# Nanobody substitutions against an HTH hxlR-type protein

The target is the HTH hxlR-type domain-containing protein of Myxococcales bacterium SG8_38_1: MHRRSECPIAYGLDLFGDRWSLLIVRDIALRGKHNYCEFETAGEGIATNILASRLKHLVGLRIVEKVRDPEHGSKRIYRLTQKGIDLLPVILEIIVWSAKHDPESPVSKAFLRRATRDRAGLLAEMSDAASRA

The starting nanobody, numbered sequentially along its chain: QVQLQESGGGLVQAGGSLRLSCAASGSISGFVAMGWYRQAPGKEREFVAAIPFYENPKYADSVKGRFTISRDNAKNTVYLQMNSLKPEDTAVYYCAVKSWRSPGYDYWGQGTQVTVSS

Modelled complex:
Amino acid sequence: MHRRSECPIAYGLDLFGDRWSLLIVRDIALRGKHNYCEFETAGEGIATNILASRLKHLVGLRIVEKVRDPEHGSKRIYRLTQKGIDLLPVILEIIVWSAKHDPESPVSKAFLRRATRDRAGLLAEMSDAASRA
Amino acid sequence: QVQLQESGGGLVQAGGSLRLSCAASGSISGFVAMGWYRQAPGKEREFVAAIPFYENPKYADSVKGRFTISRDNAKNTVYLQMNSLKPEDTAVYYCAVKSWRSPGYDYWGQGTQVTVSS
């Protein structure tokens, strides 16, 4: 992997700094989506060739893995690796920041209270649920 | 693995109120979404309300302002408060939850009948 710099922020941007990668991680972790059709219909307007490229990219980075569906053994689904689960705190901070600055934010007050009152518990719940998928 | 049991349905006069409950056999704090659907005789099942994981509740246009969905994680229960009921609200109401792994709602209740008389 070619690095443009040693900056850790640049490292993150090189992996997930496009418009789509974190939305795919969000869809898996927070919306329970796991297959191509579900990502395509998630309402973000992602083109099919871009979605395919981003999924391939995330699998190649070991952020996402393609596995056998435990409920339907003949089907394959996408889930987060531990490396992908480690992105959940990053996504949570984006949600909290966006809720503060976007007056039209759809983030619920109940969720924001959980993030404020028990951030560690919320992250543990998200991580546990994502790892059981 | 998770079982859902609806209760609180019944017969009510138009303009009345009912509160449906949906008790889960496991914790509902671990689900990405919870919702209510309904099905009238001879019609397809239709969306009523949902609680997404981090967003505000969502409602079908036909019930906005009259119905309120909520949850109580300590009791593992999802509620649907139905006010200003109309005869067209007559249906079997189903509770549903979506797990982290499933492409759609993967646990459904048996349904509870709501009948609104004119």
């Amino acid at each position: 992997m070619h690095r443009r710099s040693e900056c850790p922020i640049a490292y993150g941007l090189d992996l997930f700094g496009d418009r789509w990668s974190l939305l795919i991680v969000r869809d898996i972790a927070l919306r329970g989506k796991h297959n191509y059709c579900e990502f395509e219909t998630a309402g973000e307007g992602i083109a099919t060739n871009i979605l395919a490229s981003r999924l391939k990219h995330l699998v190649g980075l070991r952020i996402v893995e393609k596995v056998r569906d435990p409920e339907h053994g003949s089907k394959r689904i996408y889930r987060l690796t531990q490396k992908g689960i480690d992105l959940l705190p990053v996504i949570l901070e984006i949600i909290v920041w966006s809720a503060k600055h976007d007056p039209e934010s759809p983030v619920s007050k109940a969720f924001l209270r959980r993030a404020t009152r028990d951030r560690a518990g919320l992250l543990a719940e998200m991580s546990d649920a994502a790892s059981r998928a | 693995q998770v079982q859902l049991q609806e209760s609180g349905g019944g017969l009510v006069q138009a303009g009345g109120s009912l509160r449906l409950s949906c008790a889960a056999s496991g914790s509902i704090s671990g689900f990405v979404a919870m919702g209510w659907y309904r099905q009238a005789p001879g019609k397809e099942r239709e969306f009523v309300a949902a609680i997404p994981f981090y967003e505000n509740p969502k409602y079908a246009d036909s019930v906005k302002g009259r119905f309120t969905i909520s949850r109580d994680n300590a009791k593992n229960t999802v509620y649907l408060q139905m006010n200003s009921l109309k005869p067209e609200d007559t249906a079997v109401y189903y509770c549903a939850v979506k797990s982290w792994r499933s492409p759609g709602y993967d646990y459904w209740g048996q349904g509870t009948q709501v009948t609104v008389s004119s």

All structures and binding outcomes here are computed, and none has been checked by experiment.

## Ser29Tyr and Ser102Ala

In the starting binder, the first parent sequence, CDR1 Ser29 grazes target Glu125, and CDR3 Ser102 brushes target Gly32, His34 and Glu38. What follows from Ser29Tyr with Ser102Ala?

Prediction: Computed binding goes down sharply, and the candidate cannot be placed reliably on the target. Such faint contacts do not explain the drop.

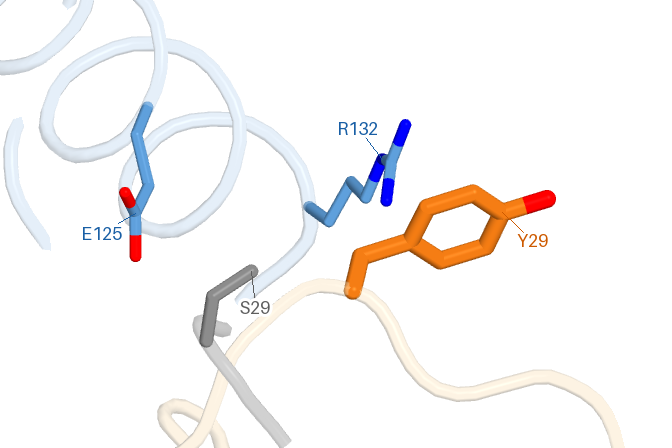
Ser29Tyr, overlaid on the parent's pose near target Glu125 and Arg132, with the old side chain gray, the new one orange and target residues blue. Here and below, any dashes link polar atoms that lie close in one sampled model; only those that persist from model to model count as bonds in the text.

## Lys98Arg and Trp100Arg

In CDR3, Lys98 hydrogen-bonds to the backbone of target Gly32, while Trp100 lies against target Ala29, Leu30 and Ala129. How does arginine fare at both positions?

Prediction: The modelled interaction gets stronger, and this candidate becomes the parent sequence. Arg98 forms a salt bridge with target Glu38, despite approaching the positive target Lys33. Arg100 keeps the alanine contacts and a backbone hydrogen bond to target His34. Arginine's reach toward Glu38 may help, though neither substitution is tested alone.

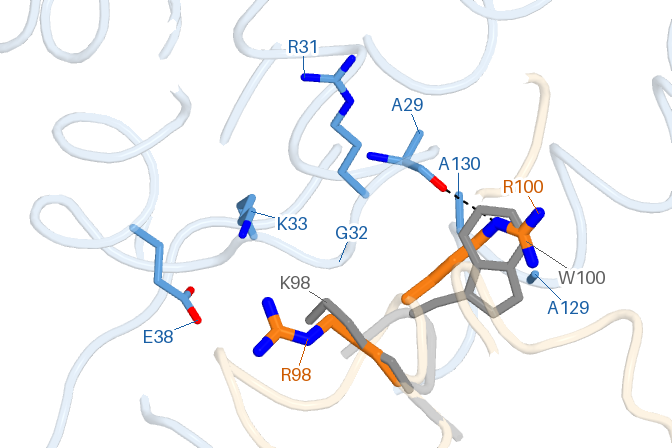
Lys98Arg and Trp100Arg among target Ala29, Gly32, Lys33, Glu38 and Ala129.

## Tyr54Phe, Ser102Asn and Pro103Gly

CDR2 Tyr54 nestles among target Arg26, Leu30, Ile95 and Phe111 and hydrogen-bonds to target Arg31. In CDR3, Ser102 now hydrogen-bonds to target Glu71, and Pro103 rests against target His34 and Ile77. What if they become Phe, Asn and Gly, respectively?

Prediction: Predicted affinity falls, so the parent sequence stays. Phe54 keeps the hydrophobic contacts but loses Arg26 and, lacking a hydroxyl, the bond to Arg31. Asn102 and Gly103 only skim the target. Either loop could be responsible.

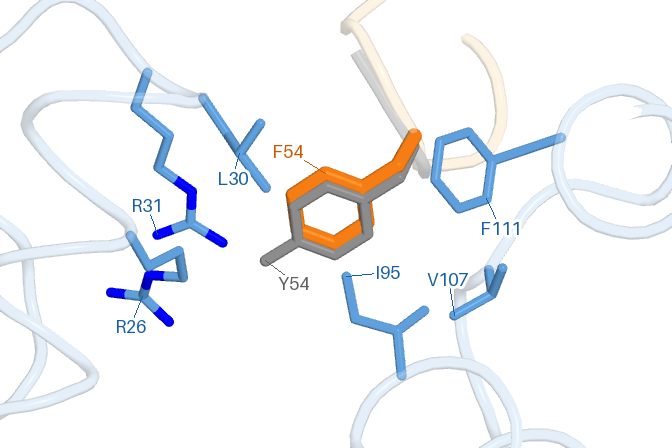
Tyr54Phe beside target Arg26, Leu30, Arg31, Ile95 and Phe111.

## Ser102Asn and Pro103Gly

What if binder Tyr54 stays, and only Ser102 and Pro103, the partners of target Glu71, His34 and Ile77, become Asn and Gly?

Prediction: This too is expected to be a weaker binder than the parent sequence. Both new residues merely brush target Glu38, and binder Arg98 loses its salt bridge. The pair is enough to cause a decline, perhaps because glycine loosens a loop that proline braces.

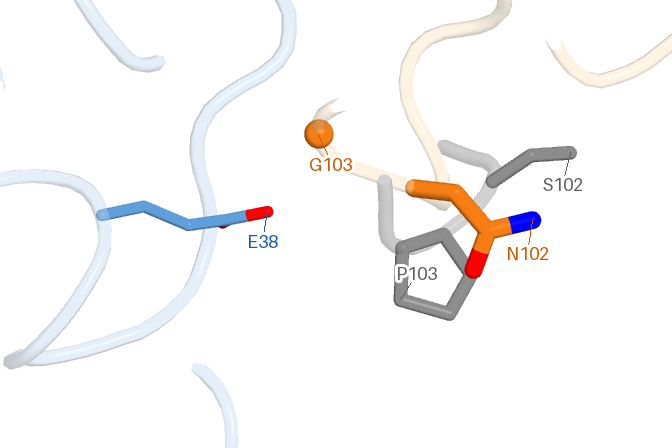
Ser102Asn and Pro103Gly near target Glu38, with the old binder overlaid on the new pose.

## Ser29Pro and Gly104Asn

Binder Ser29 grazes target Glu125, and Gly104 in CDR3 makes light contact with target Gly32, His34 and Glu38. How do Ser29Pro and Gly104Asn affect the interface?

Prediction: Predicted affinity falls steeply, and no dependable binding position emerges. Proline restricts the backbone and losing glycine removes flexibility, so either might distort its loop.

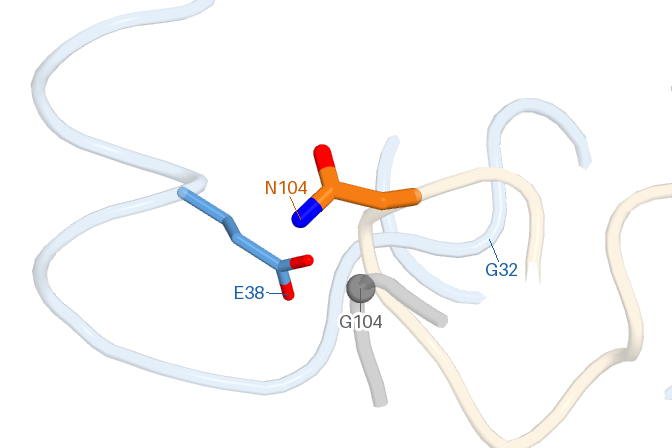
Gly104Asn, overlaid on the parent's pose beside target Gly32 and Glu38.

## Phe53Tyr, Tyr54Phe and Ser102Asn

CDR2 Phe53 sits against target Leu30, Phe111, Leu122 and Met126. Binder Tyr54 shares that hydrophobic patch and bonds to target Arg31, while Ser102 bonds to target Glu71. What comes of swapping the aromatics and adding Ser102Asn?

Prediction: Computed binding goes up, and all three substitutions enter the parent sequence. Tyr53 gives up Leu122, but its hydroxyl allows a hydrogen bond to target Glu125. Phe54 stays in the patch without the Arg31 bond. Asn102 meets target Arg79 and hydrogen-bonds to the backbone of target Leu80. These gains plausibly outweigh the losses, and they hint that Pro103Gly caused the earlier declines.

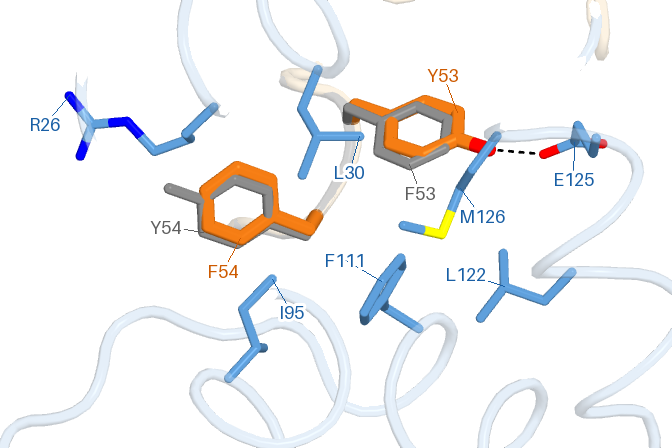
Phe53Tyr and Tyr54Phe among target Leu30, Ile95, Phe111, Glu125 and Met126.

## Asn56Val and Arg98Pro

CDR2 Asn56 hydrogen-bonds to the backbone of target Pro106, and binder Arg98 holds target Gly32 and Glu38. What happens with Asn56Val and Arg98Pro?

Prediction: The modelled interaction gets much weaker, leaving the binder's placement uncertain. Neither new side chain can donate a hydrogen bond or pair with a charge, so both loops probably lose an anchor.

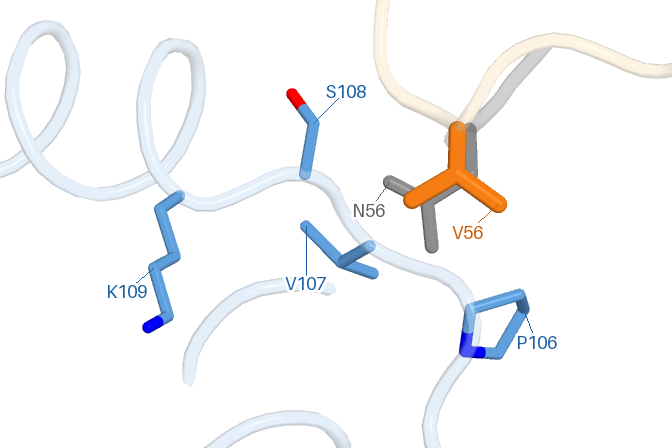
Asn56Val beside target Pro106, Val107, Ser108 and Lys109.

## Pro52Leu, Arg101His and Pro103Gly

CDR2 Pro52 has no lasting contact with the target. In CDR3, Arg101 leans on target Ser131, and Pro103 on target His34 and Ile77. How do Pro52Leu, Arg101His and Pro103Gly fare together?

Prediction: The candidate is expected to be a far weaker binder, with no trustworthy model of the complex. Losing the Pro103 ring is again a suspect, but the substitutions cannot be separated.

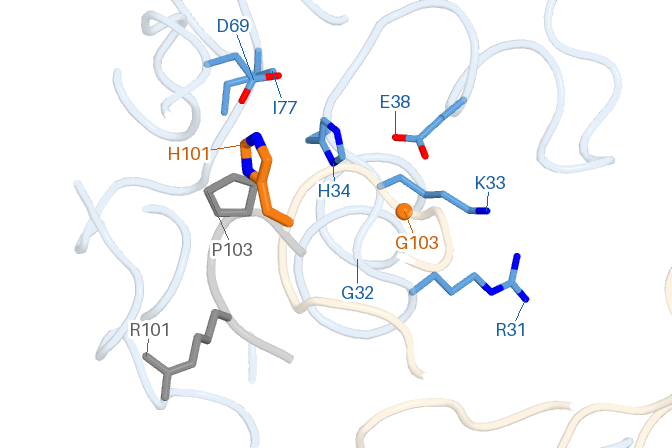
Arg101His and Pro103Gly, overlaid on the parent's pose near target His34, Glu38, Asp69 and Ile77.

## Ser29Gly and Arg98Pro

Binder Ser29 lies at the fringe near target Glu125, whereas Arg98 engages target Gly32 and Glu38. What is the effect of Ser29Gly with Arg98Pro?

Prediction: Computed binding goes down a long way, and the binder shifts position. Gly29 grazes target Ala129, and Pro98 finds no stable partner. Binder Phe31 and Arg100 gain contacts, but Val32 leaves target Leu30 and Asn102 leaves target Arg79. Losing the Arg98 anchor is a likely contributor.

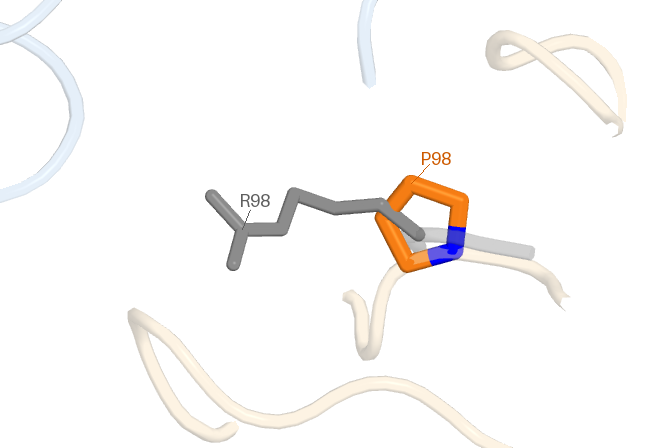
Arg98Pro, with the old binder overlaid on the new pose and no target residue close enough to draw.

## Gly30Arg and Arg101His

CDR1 Gly30 makes no consistent target contact, and binder Arg101 rests on target Ser131. What do Gly30Arg and Arg101His do?

Prediction: Predicted affinity falls markedly. Arg30 finds no partner. His101 hydrogen-bonds to target Arg132, but binder Asn102 loses target Arg79 and Leu80, and binder Tyr105 loses its bond to target Asp69. The new bond seems to come at the expense of the rest of CDR3.

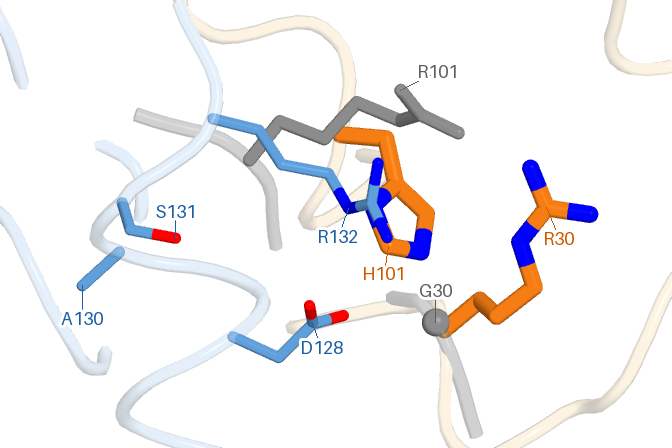
Gly30Arg and Arg101His, with target Asp128, Ala130, Ser131 and Arg132.

## Phe54Met and Asn56Ser

Binder Phe54 lies among target Arg26, Leu30, Ile95 and Phe111, and Asn56 bonds to the backbone of target Pro106. How does CDR2 respond to Phe54Met and Asn56Ser?

Prediction: A much weaker modelled interaction results, with no convincing placement. Flexible methionine may fill the patch less well than a flat ring, and serine may be too short to replace asparagine.

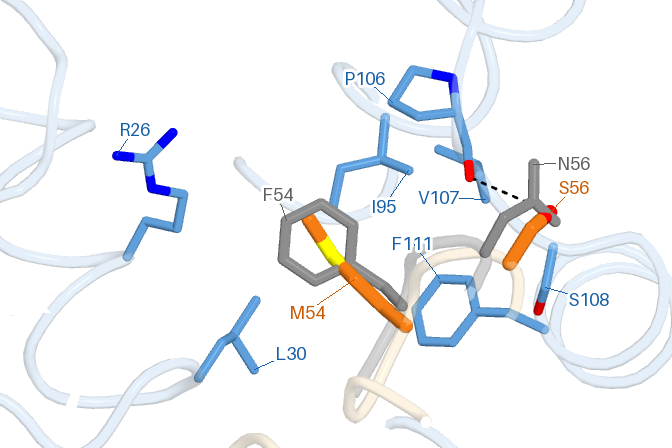
Phe54Met and Asn56Ser near target Leu30, Ile95, Pro106, Ser108 and Phe111.

## Ile28Leu and Pro52Leu

Neither Ile28 in CDR1 nor Pro52 in CDR2 keeps up any contact with the target. What happens when both become leucine?

Prediction: Predicted affinity rises, and both substitutions are carried forward. Neither leucine engages the target, although binder Arg98 no longer sits close to the like charge of target Lys33. Direct contacts do not explain the gain, which may reflect a change in loop shape.

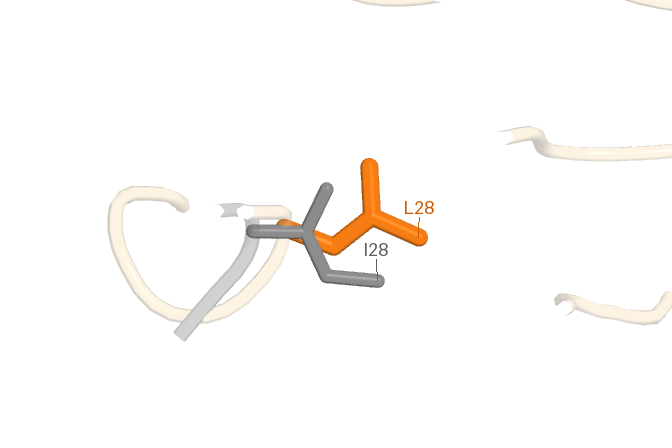
Ile28Leu, with no target residue close enough to draw.

## Gly104Arg and Tyr105Phe

The backbone of binder Gly104 hydrogen-bonds to target His34. Its neighbor Tyr105 bonds to target Asp69 and lies against target Glu71. What follows from Gly104Arg with Tyr105Phe?

Prediction: Computed binding goes down heavily. Arg104 only brushes His34, and Phe105 keeps Glu71 but has no hydroxyl for Asp69. Binder Arg100 also loses its hold on target Glu125, suggesting that a side chain at 104 may displace the loop.

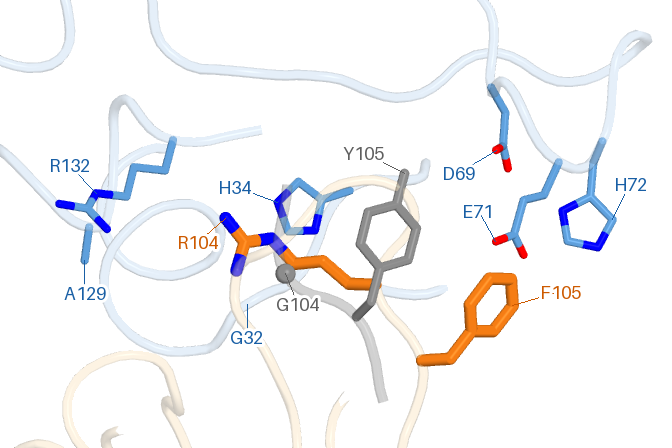
Gly104Arg and Tyr105Phe near target His34, Asp69, Glu71 and His72.

## Tyr53Trp and Arg98Ile

Binder Tyr53 contacts target Leu30, Phe111 and Met126 and bonds to target Glu125, while Arg98 grips target Gly32 and Glu38. How do Tyr53Trp and Arg98Ile fare?

Prediction: This is expected to be a much weaker binder, and its position is unresolved. Tryptophan may be too bulky for the site, and isoleucine cannot form a salt bridge.

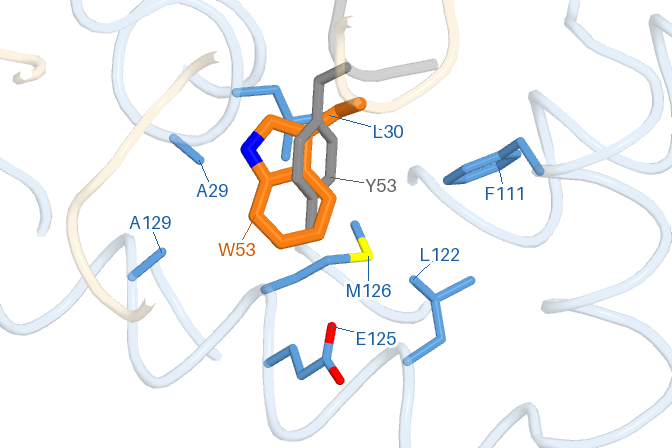
Tyr53Trp among target Leu30, Phe111, Leu122, Glu125 and Met126.

## Tyr53Arg, Arg100Lys and Tyr107Asn

Binder Tyr53 spans the hydrophobic patch and target Glu125. Arg100 lies along target Glu125 and Ala129, bonding to the Glu125 backbone, and CDR3 Tyr107 has no regular partner. What if they become Arg, Lys and Asn, respectively?

Prediction: The modelled interaction gets far weaker, and no reliable complex forms. Arg53 would bring charge into a hydrophobic site, which could be costly, though the other substitutions may contribute.

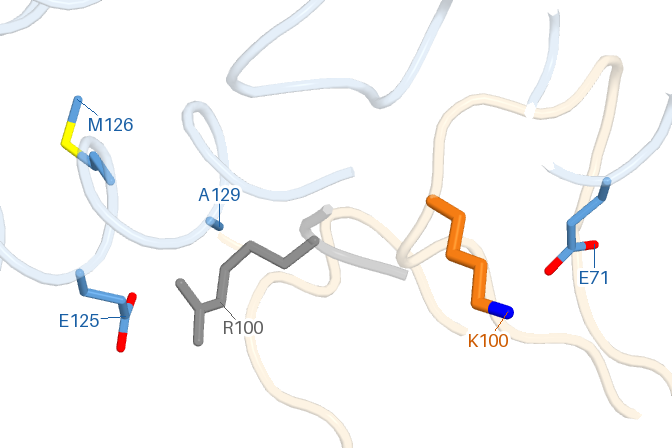
Arg100Lys, overlaid on the parent's pose near target Glu71, Glu125, Met126 and Ala129.

## The best design and what the target favors

The best design carries Ile28Leu, Pro52Leu, Phe53Tyr, Tyr54Phe, Lys98Arg, Trp100Arg and Ser102Asn. Its predicted affinity is far above that of the starting nanobody, although the modelled interface is only moderately certain.

Its sequence is: QVQLQESGGGLVQAGGSLRLSCAASGSLSGFVAMGWYRQAPGKEREFVAAILYFENPKYADSVKGRFTISRDNAKNTVYLQMNSLKPEDTAVYYCAVRSRRNPGYDYWGQGTQVTVSS

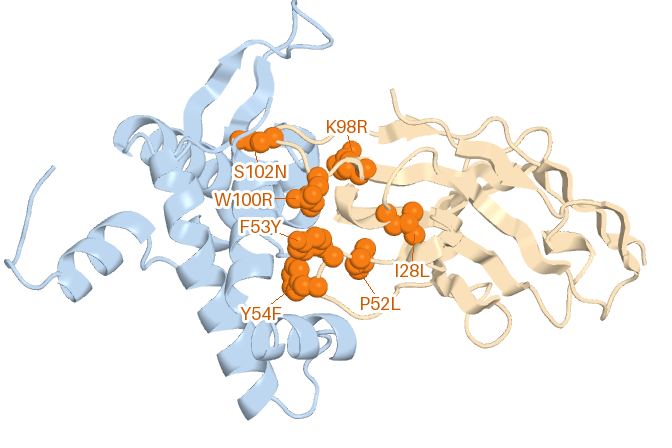
The final complex, with the target pale blue, the binder pale orange and side chains that differ from the start as orange spheres.

In CDR2, the predictions favor aromatic rings against the helical patch of target Leu30, Ile95, Phe111 and Met126: Tyr53, which also reaches target Glu125, and Phe54, whose backbone bonds to target Ser108. Beside them, binder Glu55 pairs with target Arg31, and Asn56 bonds to the backbone of target Pro106.

In CDR3, they favor long, positive side chains, with Arg98 at target Gly32 and Glu38 and Arg100 at target Glu125 and Ala129. Polar Asn102 meets the target strand at Arg79 and Leu80, Pro103 and Gly104 fit against target His34, and the Tyr105 hydroxyl suits target Asp69. Leucines at binder positions 28 and 52 appear to help indirectly as a pair.

The predictions disfavor candidates that remove the charge at binder position 98, put Trp or Arg at 53 or Met at 54, or replace Ser29, Asn56, Arg101, Pro103 or Gly104. Because every substitution comes with others, these cautions apply most firmly to the combinations tried.